Designing a nanobody against a bacterial thiamine-binding protein domain

The starting design is a nanobody that rests its three binding loops (CDRs) and part of its framework against the target, a bacterial thiamine-binding protein domain-containing protein.

Target sequence: MSVLLEFSMFPIDKGESISEYVSRVLSVIDGGGVSYRLTAMGTVLETETLDDALRFIREGYAKLEPDCNRVSVYAKLDIRKGKSGRMQQKVESVEKKVGKKLKTA

Starting nanobody: QWQLVESGGGLVQAGGSLRLSCTASGFTGIIMMMGWYRQTAGNEREWVAFIDIYGQPLYADSVKGRFTISRDNAKNTVYLQMNSLKPEDTAVYYCAAIVPSWGDAKMYWGQGTPVTVSS

Computed backbone of the complex, before any changes:
């Protein structure tokens, strides 16, 4: 099974800067032993199970919960049986459709 | 260069209404959420309302039911309709935009538009 999770998670009650909080969430993803890539909309990661994808959302939020009162999460899952290694293929397809040079954002 | 341009602030009597607008231009990233904070003298900025790229509004409890946020994607503009205004709504209202980018996110601010609600 291949689960692609594209998500962004950030506090909306912190005002001046949210980068510190977002970096905590990225650290969970980076340390989670999965293929991931950064995108203009956030982060895309691939897991073998739905439970693993949901765990990244849960653990990402756990890093914000102690000192954030309001958090927005945008998540899109694409779940496919009988596939693996889709991360590289999906990123390449997006780059080809926008042109082979991503110039903006 | 990017801009957030606010308008619509002013003086109004308690129970009255104002409509704020904010137009975004020159951003190189996708604005995921756009909306308002407000600030009274001596205090930190307080979140008021946001609307996301999909049109889903979010409100602080203190303004829910009285304020309505909306978005015109063609004009890259958000509006805050403020009804049933109270003296405690007096503040400088700042347009804000949240732009996620490559594993980070930034909040961008307008110059602020003052709102005064007289009793």
């Amino acid at each position: 099974m291949s689960v692609l999770l594209e998500f962004s998670m950030f506090p909306i009650d912190k005002g001046e800067s949210i980068s510190e909080y977002v970096s905590r969430v990225l650290s969970v993803i980076d340390g989670g032993g999965v293929s991931y890539r950064l995108t203009a909309m956030g982060t895309v990661l691939e897991t073998e199970t739905l439970d693993d994808a949901l765990r990244f959302i849960r653990e990402g939020y756990a890093k914000l919960e102690p000192d954030c009162n309001r958090v927005s999460v945008y998540a899109k899952l694409d779940i496919r049986k009988g596939k693996s290694g889709r991360m590289q293929q999906k990123v390449e397809s997006v780059e080809k459709k926008v042109g082979k040079k991503l110039k903006t954002a | 260069q990017w801009q957030l341009v606010e308008s619509g602030g002013g003086l109004v009597q308690a129970g009255g209404s104002l409509r704020l607008s904010c137009t975004a231009s020159g951003f190189t990233g996708i604005i995921m959420m756009m909306g308002w904070y407000r600030q009274t003298a001596g205090n930190e900025r307080e979140w008021v309302a946001f609307i996301d790229i999909y049109g889903q509004p979010l409100y602080a409890d203190s303004v829910k039911g009285r304020f309505t946020i909306s978005r015109d994607n063609a004009k890259n503009t958000v509006y805050l309709q403020m009804n049933s205004l109270k003296p405690e709504d007096t503040a400088v209202y700042y347009c804000a935009a949240i732009v996620p980018s490559w594993g980070d996110a930034k909040m961008y601010w307008g110059q602020g538009t003052p709102v005064t609600v007289s009793s």

Numbering is sequential along each chain, not by an antibody scheme. CDR1 covers target Phe10, Met41 and Tyr74, while CDR2 meets target Ile12, Arg70 and Tyr74. CDR3 reaches the target's helix at Ile18 and Ser19 and its strands at Phe10, Leu38 and Thr39. Framework aromatics line the target loop from Ile12 to Glu16.

Nothing here is measured: the structures are predicted, and each outcome comes from comparing the modelled interfaces. Every mutant is built from and judged against the working design, the best one so far.

1. Problem: Binder Tyr54 in CDR2 lies against target Tyr74. What does Tyr54→Trp do? Solution: The mutant ranks lower, so tyrosine stays. No reliable binding position emerges; the larger ring may fit poorly beside the target tyrosine.

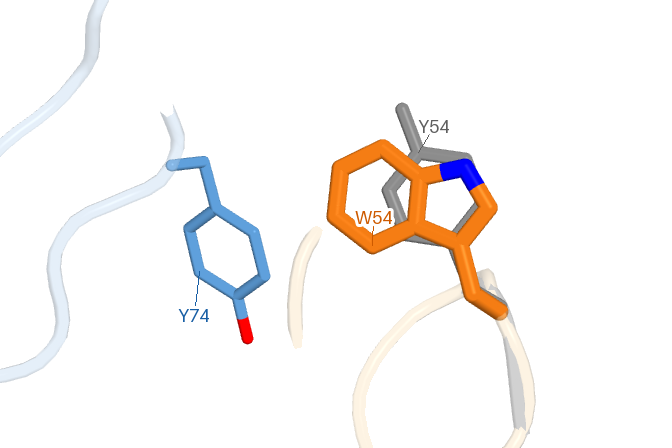
Tyr54→Trp overlaid on the earlier pose near target Tyr74, with the old side chain gray, the new one orange and target residues blue. Each close-up shows one of several predicted models, with close polar atoms joined by dashes; only those that persist from model to model count as bonds in the text.

2. Problem: Binder Met32 in CDR1 touches target Phe10, Met41 and Tyr74. How does Met32→Lys fare? Solution: It is disfavored by the calculation and dropped. The modelled complex is uncertain, but with the surrounding binder residues as they are, a charge may be hard to accommodate on this nonpolar patch.

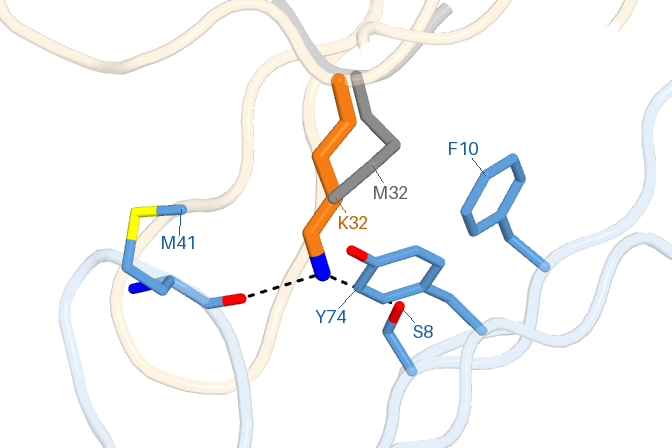
Met32→Lys with target Ser8, Phe10, Met41 and Tyr74.

3. Problem: Binder Gly103 in CDR3 only grazes the target, near Leu26, Leu38 and Thr39. What follows from Gly103→Leu? Solution: The change is predicted to be harmful, and glycine remains. The nanobody cannot be placed with confidence, perhaps because the loop needs glycine's small size or backbone freedom.

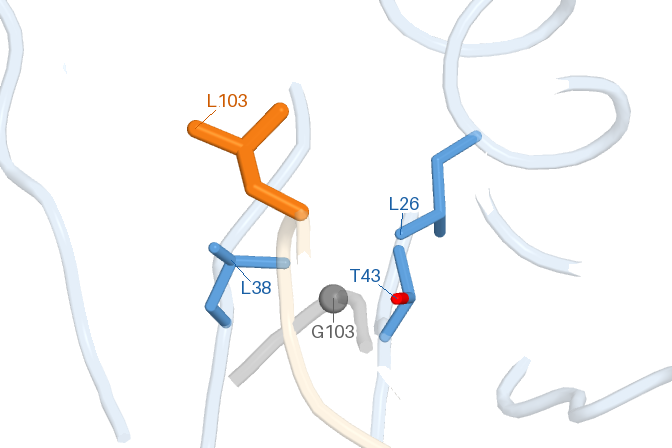
Gly103→Leu with target Leu26, Leu38 and Thr43.

4. Problem: Binder Leu58 in CDR2 makes glancing contact with target Ile12, Arg70 and Ser72. Does Leu58→Ile matter? Solution: It ranks higher and becomes the working design. Ile58 packs against target Ile12 and Arg70, and binder Met33, Trp47 and Pro100 gain contacts with target Ile12, Asp13 and Phe10, respectively. Branching closer to the backbone probably suits this surface.

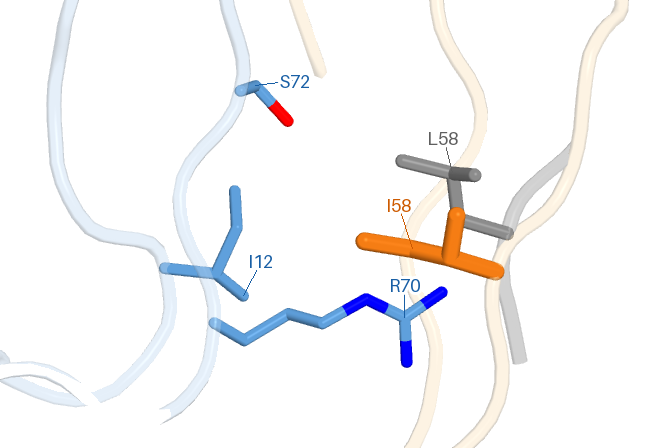
Leu58→Ile with target Ile12, Arg70 and Ser72.

5. Problem: Binder Ile98 in CDR3 sits against target Phe10 and Ile18. What happens with Ile98→Met? Solution: The calculation strongly disfavors it, so isoleucine is retained. There is no dependable model of the complex, but since both residues are hydrophobic, shape seems to matter.

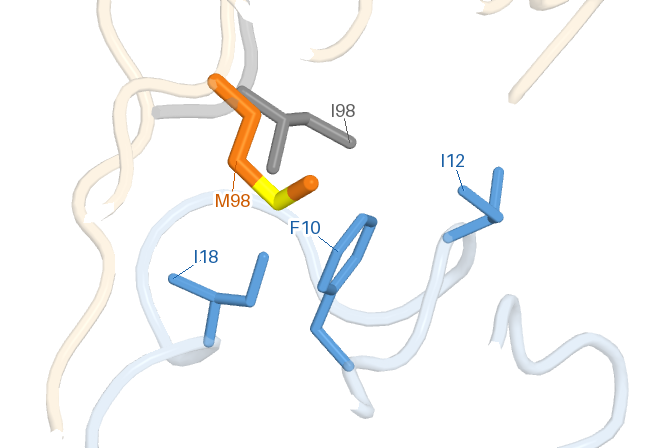
Ile98→Met overlaid on the earlier pose, with target Phe10, Ile12 and Ile18.

6. Problem: Binder Met107 in CDR3 rests on target Gly15. What is the effect of Met107→Arg? Solution: This mutant ranks far lower and is discarded. Its placement is unresolved; a charged group may be costly to bury against the target loop.

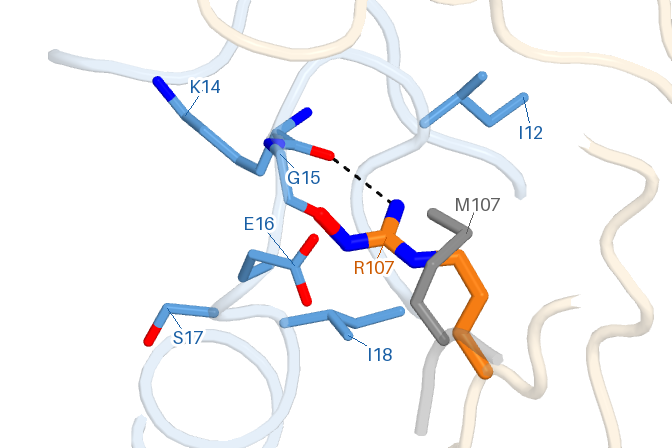
Met107→Arg with target Ile12 and Lys14 through Ile18.

7. Problem: Binder Ile58 contacts target Ile12 and Arg70. How does Ile58→Asp compare? Solution: It is predicted to be very harmful, and Ile58 stays. A salt bridge to the arginine is conceivable, yet no convincing complex forms in the model. The position probably depends on nonpolar packing.

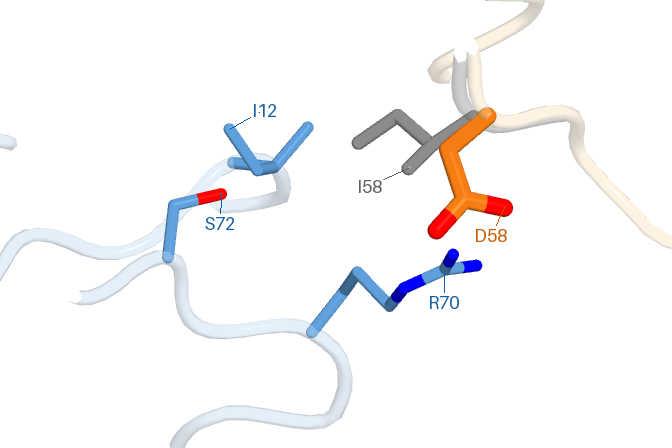
Ile58→Asp overlaid on the earlier pose, with target Ile12, Arg70 and Ser72.

8. Problem: Binder Met33 touches target Phe10 and Ile12, and binder Asp104 hydrogen-bonds to target Ser19. What do Met33→Asn and Asp104→His do together? Solution: The pair is strongly disfavored, and neither is kept. The predicted arrangement is unreliable. Lost hydrophobic packing, a lost hydrogen bond or both could be responsible.

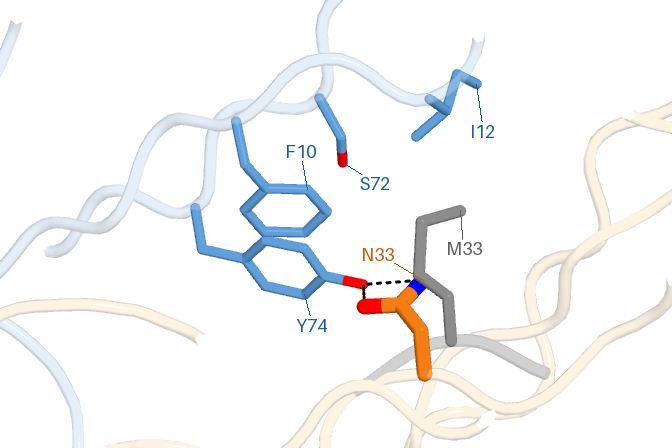
Met33→Asn with target Phe10, Ile12, Ser72 and Tyr74.

9. Problem: Binder Ser101 in CDR3 just brushes target Thr39 and Ala40. What comes of Ser101→Asp? Solution: The calculation favors it, and it joins the working design. Asp101 is still peripheral. Binder Pro100 trades target Phe10 for Met41, binder Met32 loses that methionine, and binder Asp104 packs against target Ser19. These shifts do not clearly explain the gain.

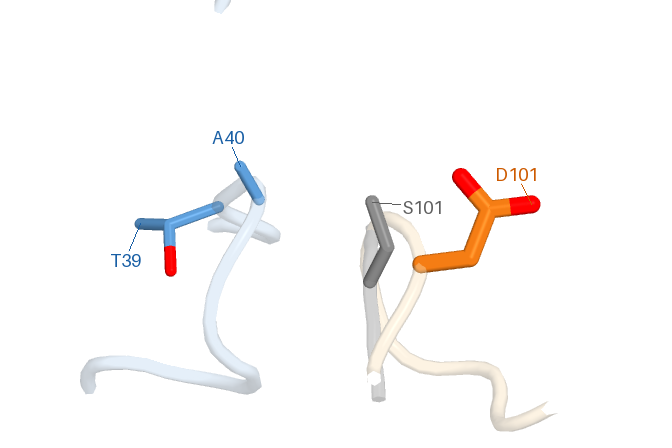
Ser101→Asp with target Thr39 and Ala40.

10. Problem: Binder Ala105 in CDR3 touches Ile18 on the target helix. Where does Ala105→Leu rank? Solution: About level: it is predicted to be harmless, and the working design keeps alanine. Leucine reaches target Phe10 and Val22 as well as Ile18, but binder Trp102 loses target Leu38 and binder Met107 loses target Ile18. The gains and losses may cancel.

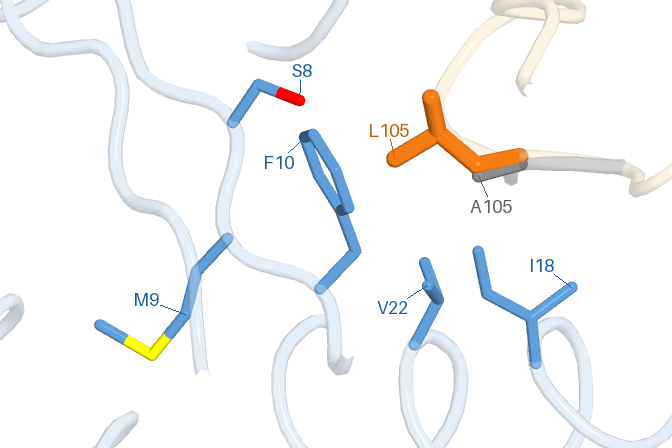
Ala105→Leu with target Phe10, Ile18 and Val22.

11. Problem: Binder Met33 contacts target Phe10 and Ile12, while binder Asp52 touches and hydrogen-bonds to target Tyr74. What about Met33→Trp with Asp52→Trp? Solution: The mutant ranks far lower and is set aside. It has no trustworthy docked structure. Two bulky rings may crowd the interface, and tryptophan cannot accept a hydrogen bond as aspartate does.

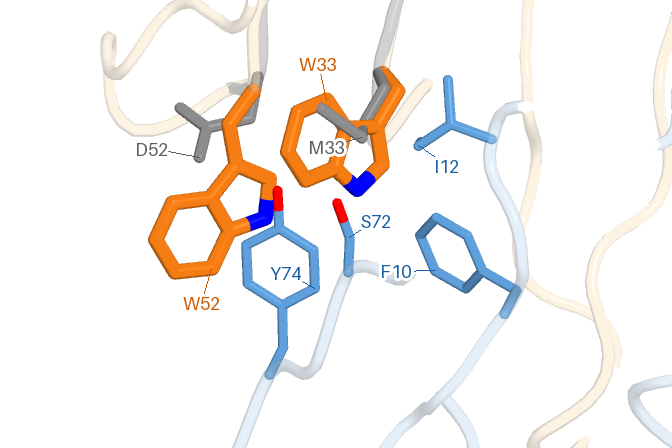
Met33→Trp and Asp52→Trp overlaid on the earlier pose, with target Phe10, Ile12, Ser72 and Tyr74.

12. Problem: Binder Met32 now touches target Phe10 and Tyr74, and binder Pro100 touches target Met41. How do Met32→Lys and Pro100→Met fare together? Solution: The pair is predicted to be helpful, and both are carried forward. Lys32 keeps both aromatic contacts and hydrogen-bonds to the backbone of target Met41, while Met100 spreads over target Phe10, Met41 and Gly42. Lysine alone ranks lower in mutant 2, so its value seems to depend on context, whether Met100 or the changes adopted in between.

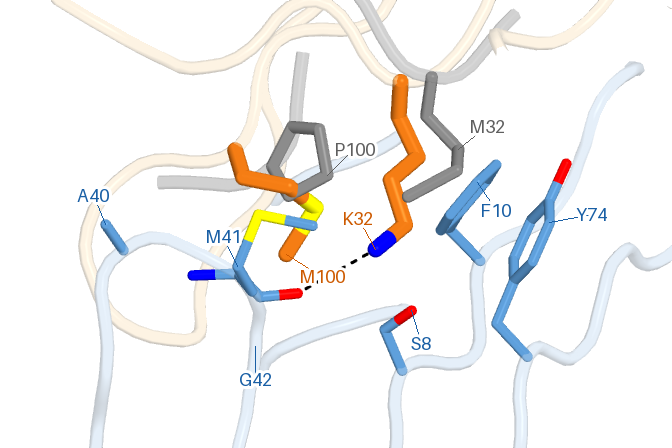
Met32→Lys and Pro100→Met with target Phe10, Met41, Gly42 and Tyr74.

13. Problem: Binder Lys32 lies against target Phe10 and Tyr74 and bonds to the Met41 backbone. What does Lys32→Val do? Solution: It is disfavored, so lysine stays. Valine touches target Phe10 and Met41 but gives up Tyr74 and the hydrogen bond, and binder Tyr37 loses its packing against target Gly15. Lysine's reach and polar tip probably both count here.

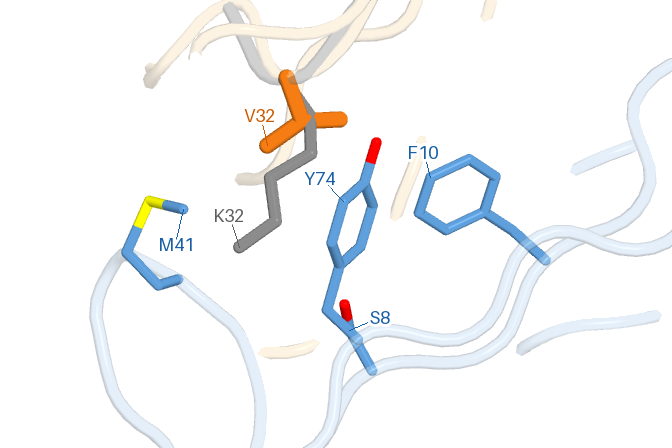
Lys32→Val with target Ser8, Phe10, Met41 and Tyr74.

14. Problem: Binder Ile98 contacts target Phe10 and Ile18. What is the result of Ile98→Val, one carbon smaller? Solution: It ranks far lower and is not adopted. Valine keeps both partners, though binder Tyr59 loses its backbone hydrogen bond to target Arg70. The local contacts do not explain so large a drop, but together with mutant 5 it suggests a need for isoleucine's exact shape.

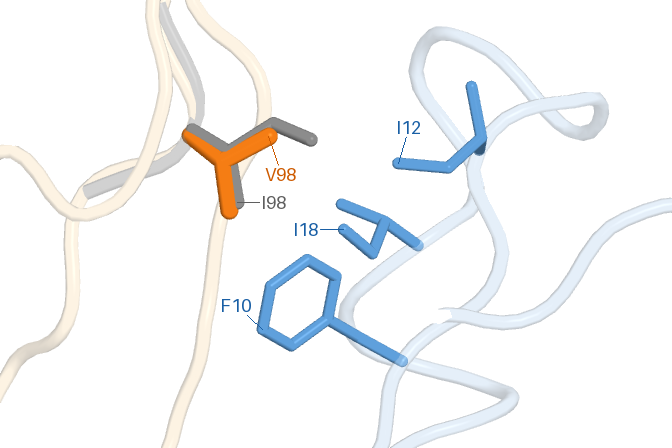
Ile98→Val with target Phe10, Ile12 and Ile18.

15. Problem: Binder Lys32 engages target Phe10, Met41 and Tyr74, and binder Ile58 meets target Ile12 and Arg70. What follows from Lys32→Pro plus Ile58→Phe? Solution: The combination is predicted to be very harmful, and the working design stands. Pro32 makes no consistent target contact, and Phe58 holds only target Ile12. Binder Asp52 loses target Tyr74, although binder Ala105 gains a backbone hydrogen bond to target Ser19. Proline's rigidity or phenylalanine's bulk could be the cause.

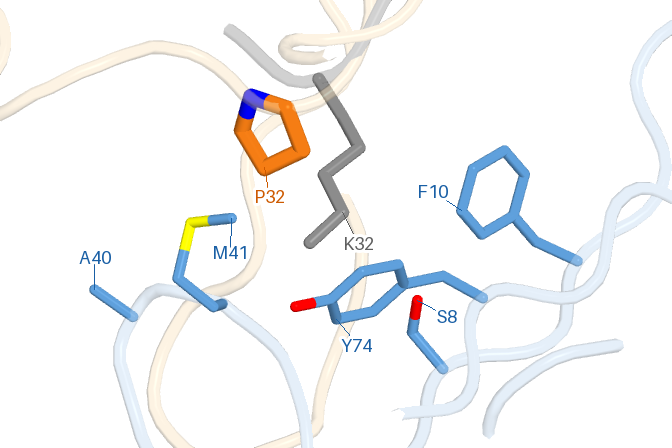
Lys32→Pro with target Phe10, Ala40, Met41 and Tyr74.

16. Problem: Binder Ala105 sits against target Ile18, which binder Lys106 only skims. How do Ala105→Val and Lys106→His turn out? Solution: The calculation favors the pair, and both enter the working design. Val105 contacts target Phe10, Ile18 and Val22, and its backbone hydrogen-bonds to that of Ser19; His106 remains marginal. Binder Met100 gains target Ala40, while binder Met33 loses target Ile12. Valine may fill the space with less disturbance than leucine, but neither change is tested alone.

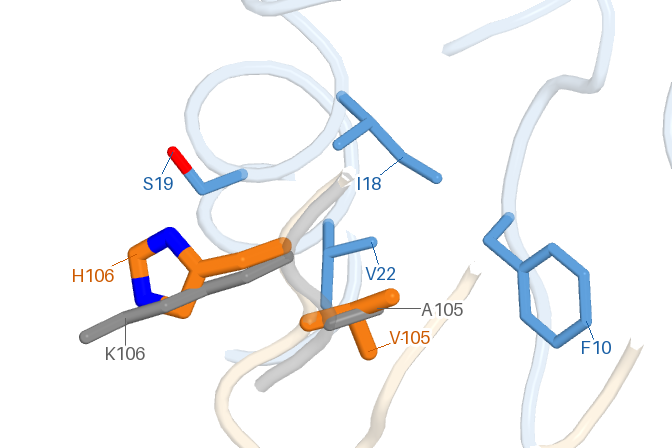
Ala105→Val and Lys106→His with target Phe10, Ile18, Ser19 and Val22.

17. Problem: Binder Gly103 now shares a backbone-to-backbone hydrogen bond with target Thr39. What happens with Gly103→His? Solution: The mutant ranks far lower, and glycine is kept. His103 touches target Leu38 but loses the hydrogen bond. Binder Trp102 loses target Ala40, while binder Met33 regains target Ile12. As with leucine, a bulky side chain may push the loop out of position.

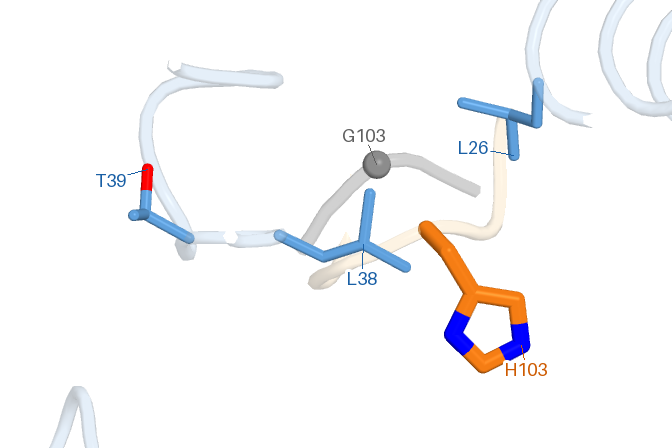
Gly103→His with target Leu26, Leu38 and Thr39.

The best design overall is mutant 16, which carries Met32→Lys, Leu58→Ile, Pro100→Met, Ser101→Asp, Ala105→Val and Lys106→His. It ranks far higher than the start, and its interface is predicted with confidence.

Final nanobody: QWQLVESGGGLVQAGGSLRLSCTASGFTGIIKMMGWYRQTAGNEREWVAFIDIYGQPIYADSVKGRFTISRDNAKNTVYLQMNSLKPEDTAVYYCAAIVMDWGDVHMYWGQGTPVTVSS

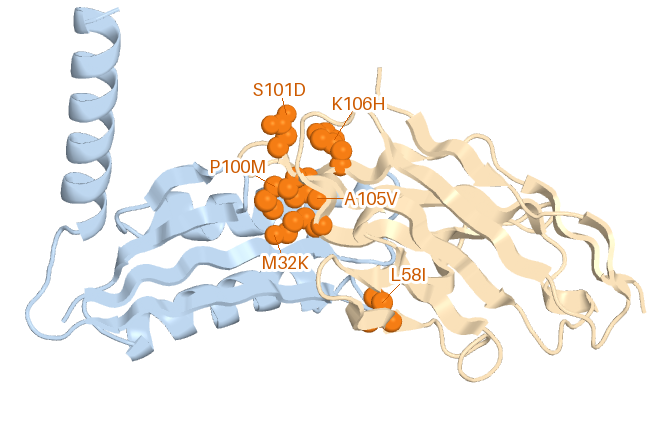
The final complex, with the target pale blue, the binder pale orange and the side chains that differ from the start as orange spheres.

The predictions favor a binder that covers target Phe10, Ile12 and Ile18 with closely fitted nonpolar side chains: isoleucine at binder positions 58 and 98, methionine at 107 and, on evidence from paired changes, methionine at 33 and valine at 105. Around target Met41 they favor binder Lys32 with Met100, long side chains that supply packing and a hydrogen bond to the target backbone. Binder Gly103 lets CDR3 bond to the target strand at Thr39, and aspartate is preferred to serine at binder position 101 for unclear reasons.

On the binder, Asp52 and Tyr54 hold target Tyr74. Binder Tyr37, Trp47, Phe50, Trp102 and Trp109 add aromatic contacts, though no alternatives to them are tested.

The predictions argue against bulky residues at binder position 103, a larger ring at 54, aspartate at 58, arginine at 107 and even conservative changes at 98. They also suggest that a change disfavored in one setting can be worth revisiting once its neighbors differ.